# A minibinder on the helix and sheet of a DUF4177 protein

The surface this binder covers is made of a helix and the neighbouring β-strands of a DUF4177 domain-containing protein from Paracoccus. Aliphatic and aromatic side chains line much of it, with polar and charged groups along the margins.

Target sequence: MDAFEYTVIPAPSRGEKDSQAKTATDRYALAVASELNRMAGDGWEYLRADVLPSEERSGLTGRVTTYHNLLVFRRPKKG

Starting minibinder, 87 residues: MSKKELEYAKDIAIFLKIQAVATGQDKDISGKELFKSLVKHIDLNNPAHRILYELLEYLVEAEKNGISREEVVDYVRKQQDKFPAAL

This is the structural model for those sequences.
């Protein structure tokens, strides 16, 4: 395979509204599908999910580890 | 959207929920509760679903055994390498 470019987006934080899906899981699946299709419209292929920690300020002096849920995509570089 | 594409997105959604619970981002549900809510979506004839099932069982056992969050997150991240890639 030749060269690829990569991008990440945050995973959806909530499921689809106004859906006739029966469960919260099904509504969330629709939100995920929407992001996959939106990215595919620009040529992006879904690769995997990932989670990255970040240390964030909490209050004046506190620190907390926050995790970020990401969807990772790739596409071929223009030739 | 085809039925196959929606089913794949659902598998990803289940994995993302597992990940959110493992990281503590979703504090409203225990590993047992997560297992009960998601096992109805599992078909063990599907190889990707076997990975999801193993993860669900792992979260239950990790909770019982007091496994550290860092170790749980590392396990979940390693299992995604077994998860089928799209196309």
């Amino acid at each position: 395979m030749d060269a690829f470019e990569y991008t990440v987006i945050p995973a959806p934080s909530r499921g689809e509204k106004d859906s006739q899906a029966k469960t919260a899981t099904d509504r969330y699946a629709l939100a995920v599908a929407s992001e996959l299709n939106r990215m595919a419209g620009d040529g992006w292929e879904y690769l995997r999910a990932d989670v990255l920690p970040s240390e964030e300020r909490s209050g004046l002096t506190g620190r907390v580890t926050t995790y970020h849920n990401l969807l990772v995509f790739r596409r071929p570089k223009k030739g | 959207m085809s039925k196959k594409e929606l089913e794949y997105a659902k598998d990803i959604a289940i994995f993302l929920k597992i990940q959110a619970v493992a990281t503590g981002q979703d504090k409203d549900i225990s590993g047992k509760e997560l297992f009960k809510s998601l096992v109805k979506h599992i078909d063990l004839n599907n190889p990707a679903h076997r990975i999801l099932y193993e993860l669900l069982e792992y979260l239950v056992e990790a909770e019982k055994n007091g496994i550290s969050r860092e170790e749980v997150v590392d396990y979940v991240r390693k299992q995604q390498d077994k998860f089928p890639a799209a196309l």

Every structure and binding outcome here is a computer prediction, not a measurement.

At the start, binder helix 1 lies along target helix residues Y28, A29, V32 and A33 and reaches strand residues Y46, A49, V51 and L71. Binder helix 2 touches target T25, while helix 4 meets the strands. Each round mutates the best binder so far, called the incumbent.

## Against the target helix

Round 1. When A13F and Q25G are applied, predicted binding weakens sharply. In the incumbent, A13 in helix 1 rests on target Y28 and A29, and loop residue Q25 lies against target Y67, hydrogen bonding to its backbone and to target N69. The variant has no reliable placement. Crowding at 13 and lost polar anchoring at 25 are both plausible causes.

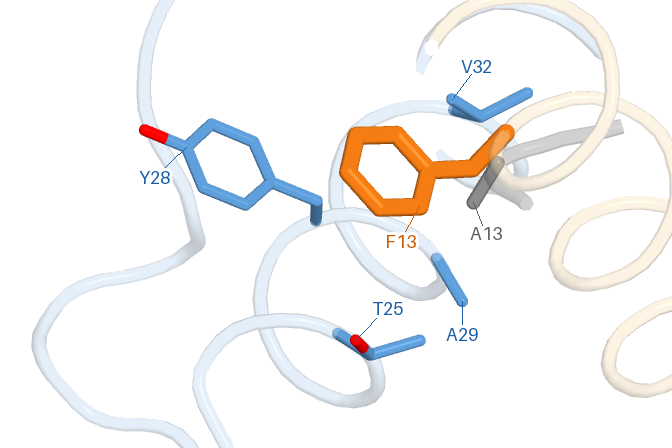
A13F beside target T25, Y28, A29 and V32, with the old side chain in gray, the new one in orange and target residues in blue. Only one of the repeated predictions is pictured each time, with dashes for its possible hydrogen bonds; a bond that most other predictions lack is treated as absent in the text.

Round 2. Swapped into the incumbent, L6F and A13L greatly impair modelled binding. In helix 1, L6 only grazes target L30 and A33, and F6 finds no lasting partner. L13 meets target A29 and V32 but leaves Y28, and binder Q19 loses its hydrogen bond to the target D50 backbone. A longer side chain at 13 may displace the helix, although L6F could contribute.

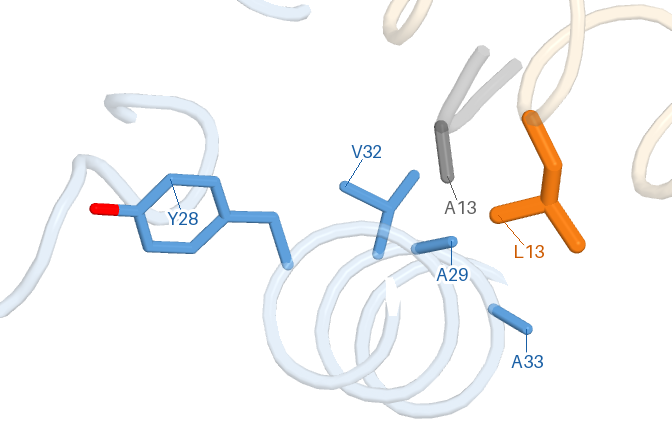
A13L near target Y28, A29, V32 and A33.

## The flanks

Round 3. V73L is expected to strengthen the complex. This helix 4 position trades target Y67 for V51, while binder R77 stops packing against V51. Leucine's extra reach may suit this hydrophobic patch on the strands. V73L is carried forward.

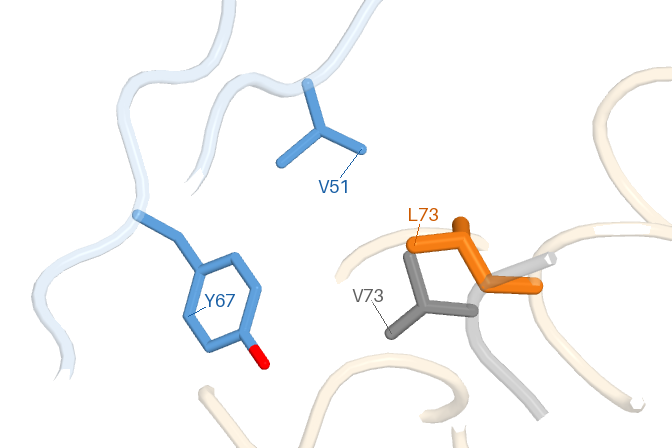
V73L with target V51 and Y67.

Round 4. According to the prediction, the M1R and I14L variant binds worse than the incumbent. Terminal M1 lies on target A33, whereas R1 only brushes target N37. In helix 1, L14 sits more firmly on target T25 than I14 does, and binder L73 picks up target P53. However, binder F15 leaves target A49, and binder L16 leaves target A11 and L71. These central hydrophobic losses probably outweigh the peripheral gains.

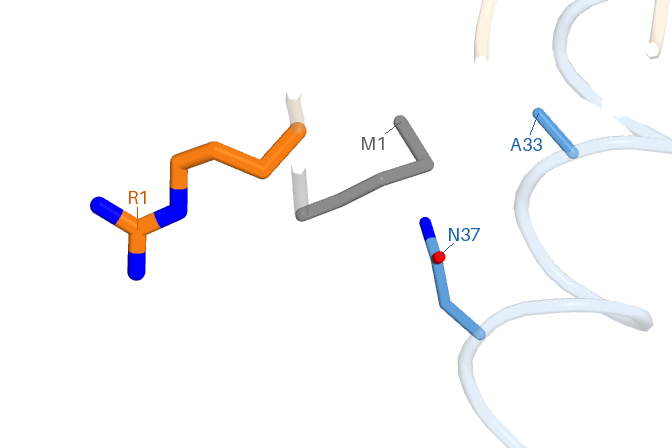
M1R near target A33 and N37.

## The middle of helix 1

Round 5. The predicted effect of A13P with A86L is much weaker binding. The model cannot settle on a docked arrangement. Proline replaces the alanine facing target Y28 and A29, and because it lacks a backbone NH, it may distort helix 1. Tail residue A86 hardly reaches target E45, making it the less obvious suspect.

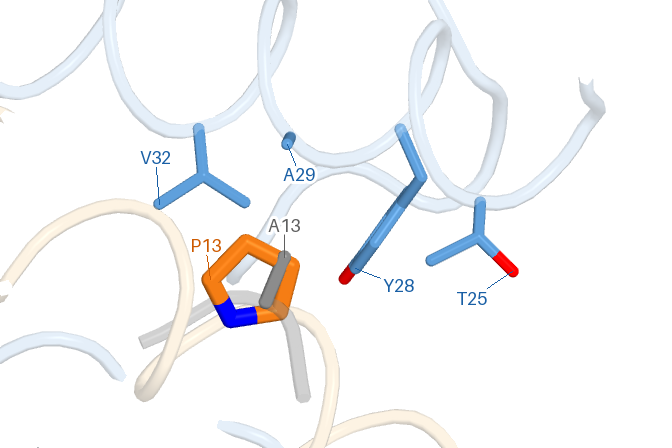
A13P facing target T25, Y28, A29 and V32.

Round 6. For I12F, predicted binding deteriorates severely. Binder I12 fits between target V32 on the helix and Y46 on the sheet, and with F12 no dependable complex emerges. Both residues are hydrophobic, so shape is the likely problem: a rigid ring may not fit where a branched aliphatic chain does.

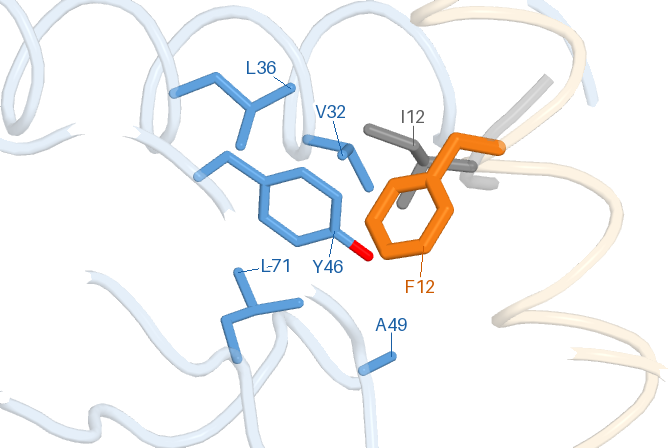
I12F among target V32, L36, Y46, A49 and L71.

Round 7. When L16A and Q19M are applied, binding is expected to weaken greatly. Binder L16 spans target A11, Y28 and L71, and Q19, a turn along, touches target V51. The variant cannot be placed with confidence. Alanine presumably leaves a hydrophobic gap, while methionine cannot replace the amide hydrogen bonds that Q19 makes in the starting design.

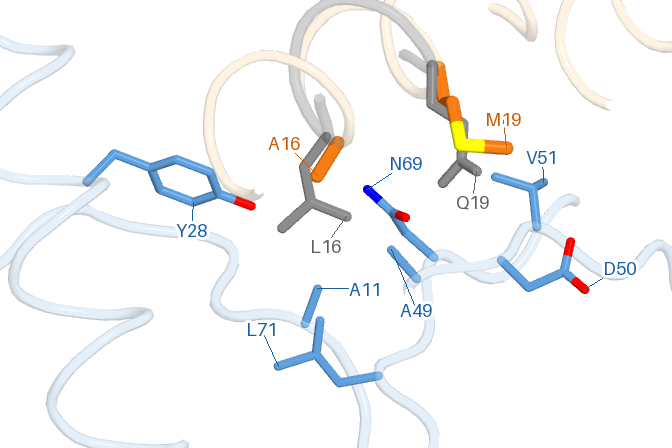
L16A and Q19M with target A11, Y28, A49, D50, V51, N69 and L71.

Round 8. Introduced alone, A13F badly impairs predicted binding. The ring contacts target T25 and Y28 in place of alanine's Y28 and A29. Binder L6 gains target A29, but binder L16 loses Y28. This mutation is therefore sufficient for a large drop, probably because its bulk disturbs the close approach of the helices.

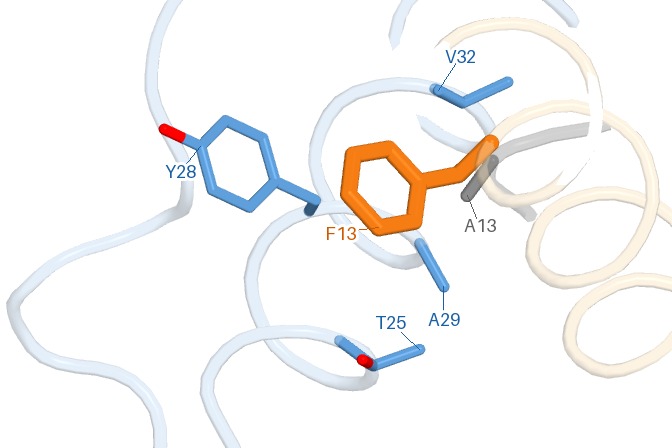
A13F against target T25, Y28, A29 and V32.

## The strands and the adjoining groove

Round 9. Q80A is expected to leave the strength of the complex about unchanged. In helix 4, Q80 lies over target R48 and A49 and hydrogen bonds to the A49 backbone. Alanine scarcely reaches either, while binder L73 gains target P53. The glutamine's bond may be worth little, since water can also satisfy an exposed strand edge. The incumbent keeps Q80.

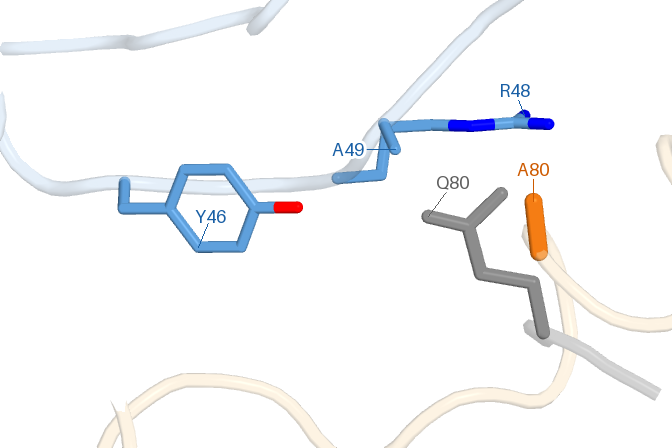
Q80A beside target Y46, R48 and A49.

Round 10. According to the prediction, the E5Q and L16F variant binds far worse than the incumbent. Binder Q5 hydrogen bonds to target N37, which E5 barely reaches. F16 keeps leucine's partners and adds target A49, V51 and N69. Yet binder Q25 loses its bond to target N69, L73 leaves target V51, and R77 loses its salt bridge to target D50. The ring may gain its contacts by pushing neighbours off the sheet, though it is not tested alone.

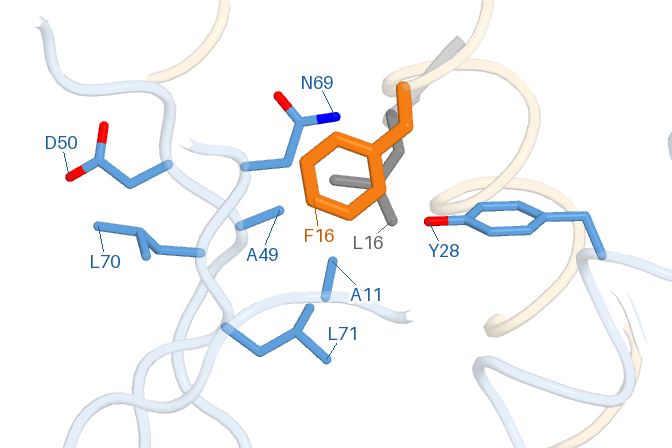
L16F among target A11, Y28, A49, D50, N69, L70 and L71.

Round 11. The computed effect of A13T with L73V is much weaker binding. Binder T13 retains target Y28 and A29. V73 returns from target V51 to Y67, and binder R77 gains V51 packing and a backbone hydrogen bond with target R48. The contacts do not explain so large a drop. The pair undoes the round 3 gain and adds a β-branched residue, which helices tend to disfavor.

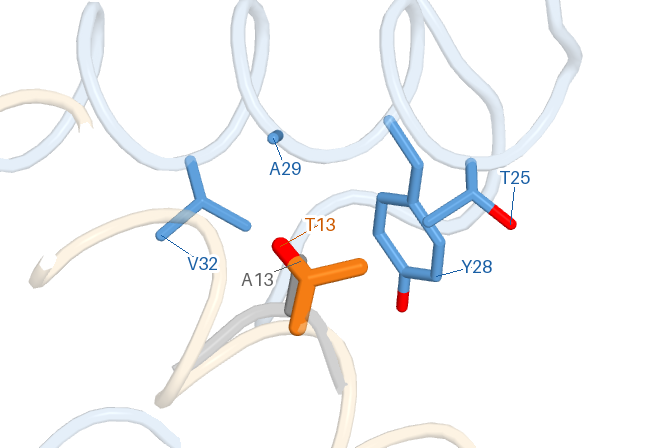
A13T near target T25, Y28, A29 and V32.

Round 12. With A9G and R77I, predicted binding falls steeply, and no convincing complex forms. Binder A9 nestles against target V32 and A33, while R77 forms a salt bridge with target D50 and bonds to the V51 backbone. Glycine removes a methyl group and tends to loosen helices, and isoleucine cannot make arginine's polar interactions. Either could account for the result.

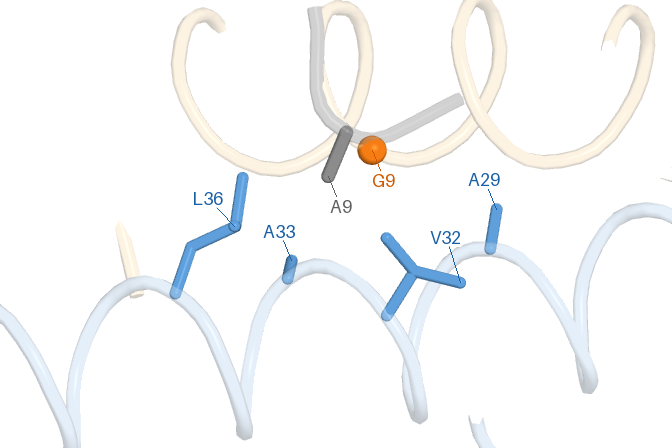
A9G facing target A29, V32, A33 and L36.

## Around the rim

Round 13. When M1P and T23S are applied, modelled binding strengthens. Binder P1 only skims target A33 and N37, giving up methionine's firmer contact with A33. At the far end of helix 1, S23 keeps target Y67 but drops threonine's contact with V51. Binder L73 also leaves V51, while L16 and Q19 now pack against target N69, with L16 adding a backbone hydrogen bond. The smaller serine may let the helix settle toward the sheet, but neither mutation is isolated. Both are carried forward.

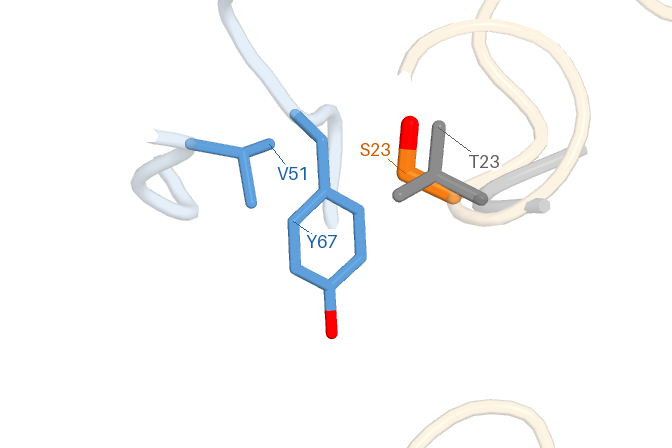
T23S with target V51 and Y67.

Round 14. Swapped into the incumbent, A13T and F15V impair modelled binding. Binder T13 holds target Y28 but loses A29, and V15 hardly reaches target A49, which F15 covers. Binder L16 shifts from target N69 toward A49, and K10 slips off target T25. New contacts from binder P1 to target A33 and binder I12 to target L36 apparently do not compensate. Both substitutions are β-branched and may also strain helix 1.

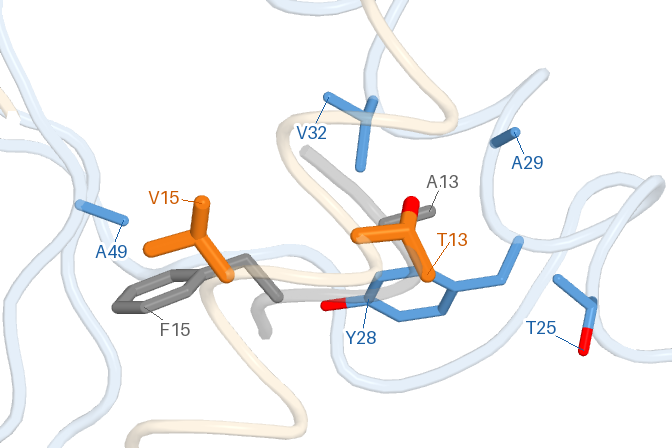
A13T and F15V with target T25, Y28, A29, V32 and A49.

Round 15. K10R with I14L is expected to weaken the complex. Binder R10 preserves lysine's salt bridge to target D26 and its contact with A29, but not with T25. Binder L14 moves onto target T25, while L38 and H41 of helix 2 leave it and binder Y8 leaves target L36. Leucine may be displacing other partners of T25. I14L also appears in round 4, again with a companion, so its role remains uncertain.

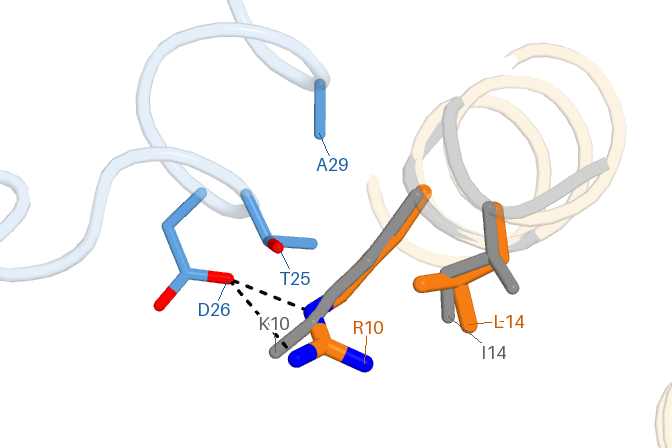
K10R and I14L near target T25, D26 and A29.

Round 16. According to the prediction, the V21F variant binds worse than the incumbent. Neither side chain at this helix 1 position makes lasting contact with the target. Even so, binder Y8 loses target L36, K10 loses target T25, and L16 loses its backbone bond with target N69. The effect seems indirect, perhaps arising from altered packing within the binder.

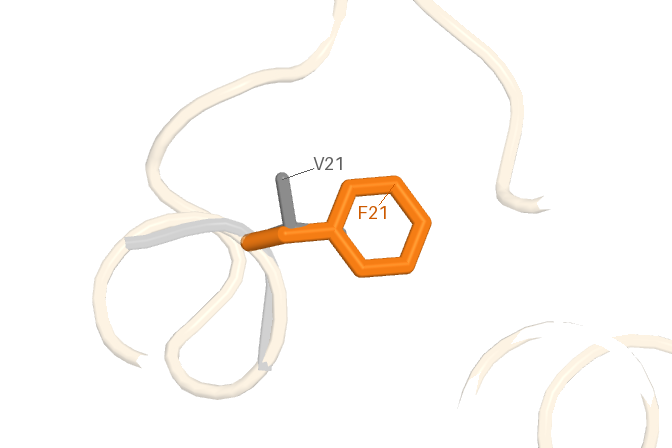
V21F, with no target residue close enough to be drawn.

Round 17. The expected effect of S23M with Q80F is much weaker binding. Binder M23 reaches target V51 as well as Y67, and F80 covers target R48 and A49 without glutamine's hydrogen bond. Binder Q25 gains a bond to the target Y67 backbone and R77 gains target V51, but L16 and Q19 lose hydrogen bonds to target N69 and D50, respectively. Since Q80A is tolerated, added bulk seems a better explanation than the missing glutamine.

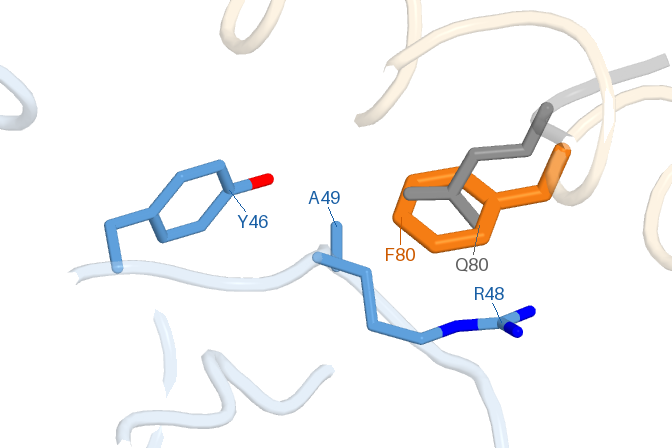
Q80F beside target Y46, R48 and A49.

Round 18. For K17Q with D26M, predicted binding improves. In helix 1, K17 has no stable partner, whereas Q17 hydrogen bonds to target T25 and lies against Y28. Binder loop position 26 stays clear of the target with either residue. Binder Q80 exchanges packing for a hydrogen bond with target R48, and the backbone of binder L87 bonds to target Y46 and A49, although binder Y8 leaves target L36. A neutral amide plausibly suits the hydroxyl and ring beside position 17, but D26M may help indirectly. Both are retained.

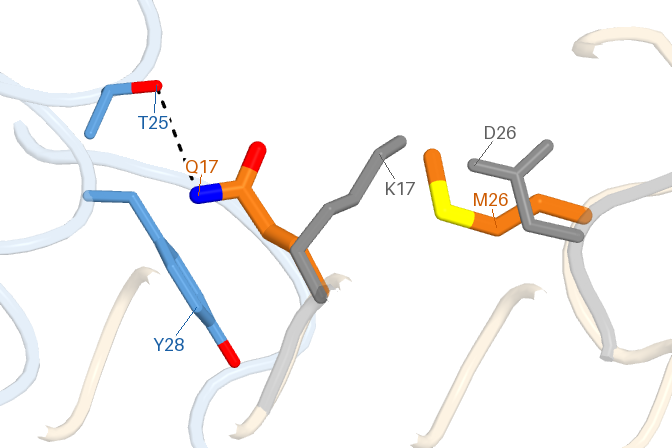
K17Q with target T25 and Y28.

## The interface as a whole

The best design carries M1P, K17Q, T23S, D26M and V73L, and is predicted to bind far better than the starting one.

Final sequence: PSKKELEYAKDIAIFLQIQAVASGQMKDISGKELFKSLVKHIDLNNPAHRILYELLEYLVEAEKNGISREEVLDYVRKQQDKFPAAL

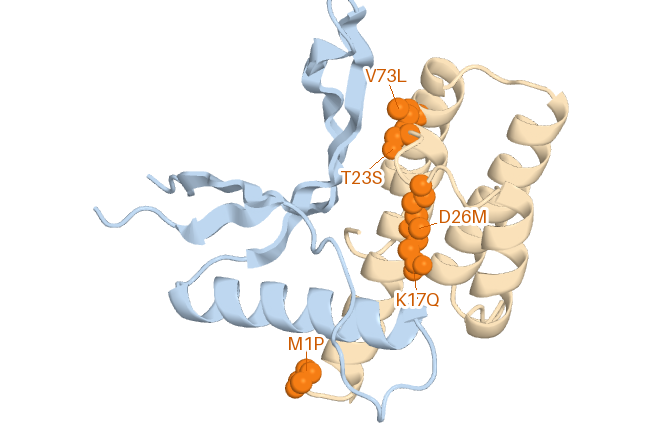
The final complex, with the target in pale blue, the binder in pale orange and side chains that differ from the start as orange spheres.

The predictions favor a close-fitting helix 1. Its small A9 and A13 face the target helix, I12 bridges target V32 and Y46, F15 covers target A49, and L16 sits among target A11, Y28 and L71. Around this core they favor polar partners: binder K10 for target D26, Q17 for T25, Q19 and Q25 for N69, and R77 for the strand at D50 and V51. Near target Y67, they favor leucine at binder position 73 and a small residue at 23, while position 80 tolerates alanine. Many of these preferences rest on paired mutations and remain tentative.

The clearest things to avoid are phenylalanines at binder positions 12, 13 and 21, each predicted to weaken binding by itself. Variants that otherwise replace A13, resize L16, or remove A9 and R77 together also fare poorly. On this surface, the predictions favor side chains that fit the available space and preserve their neighbours' contacts.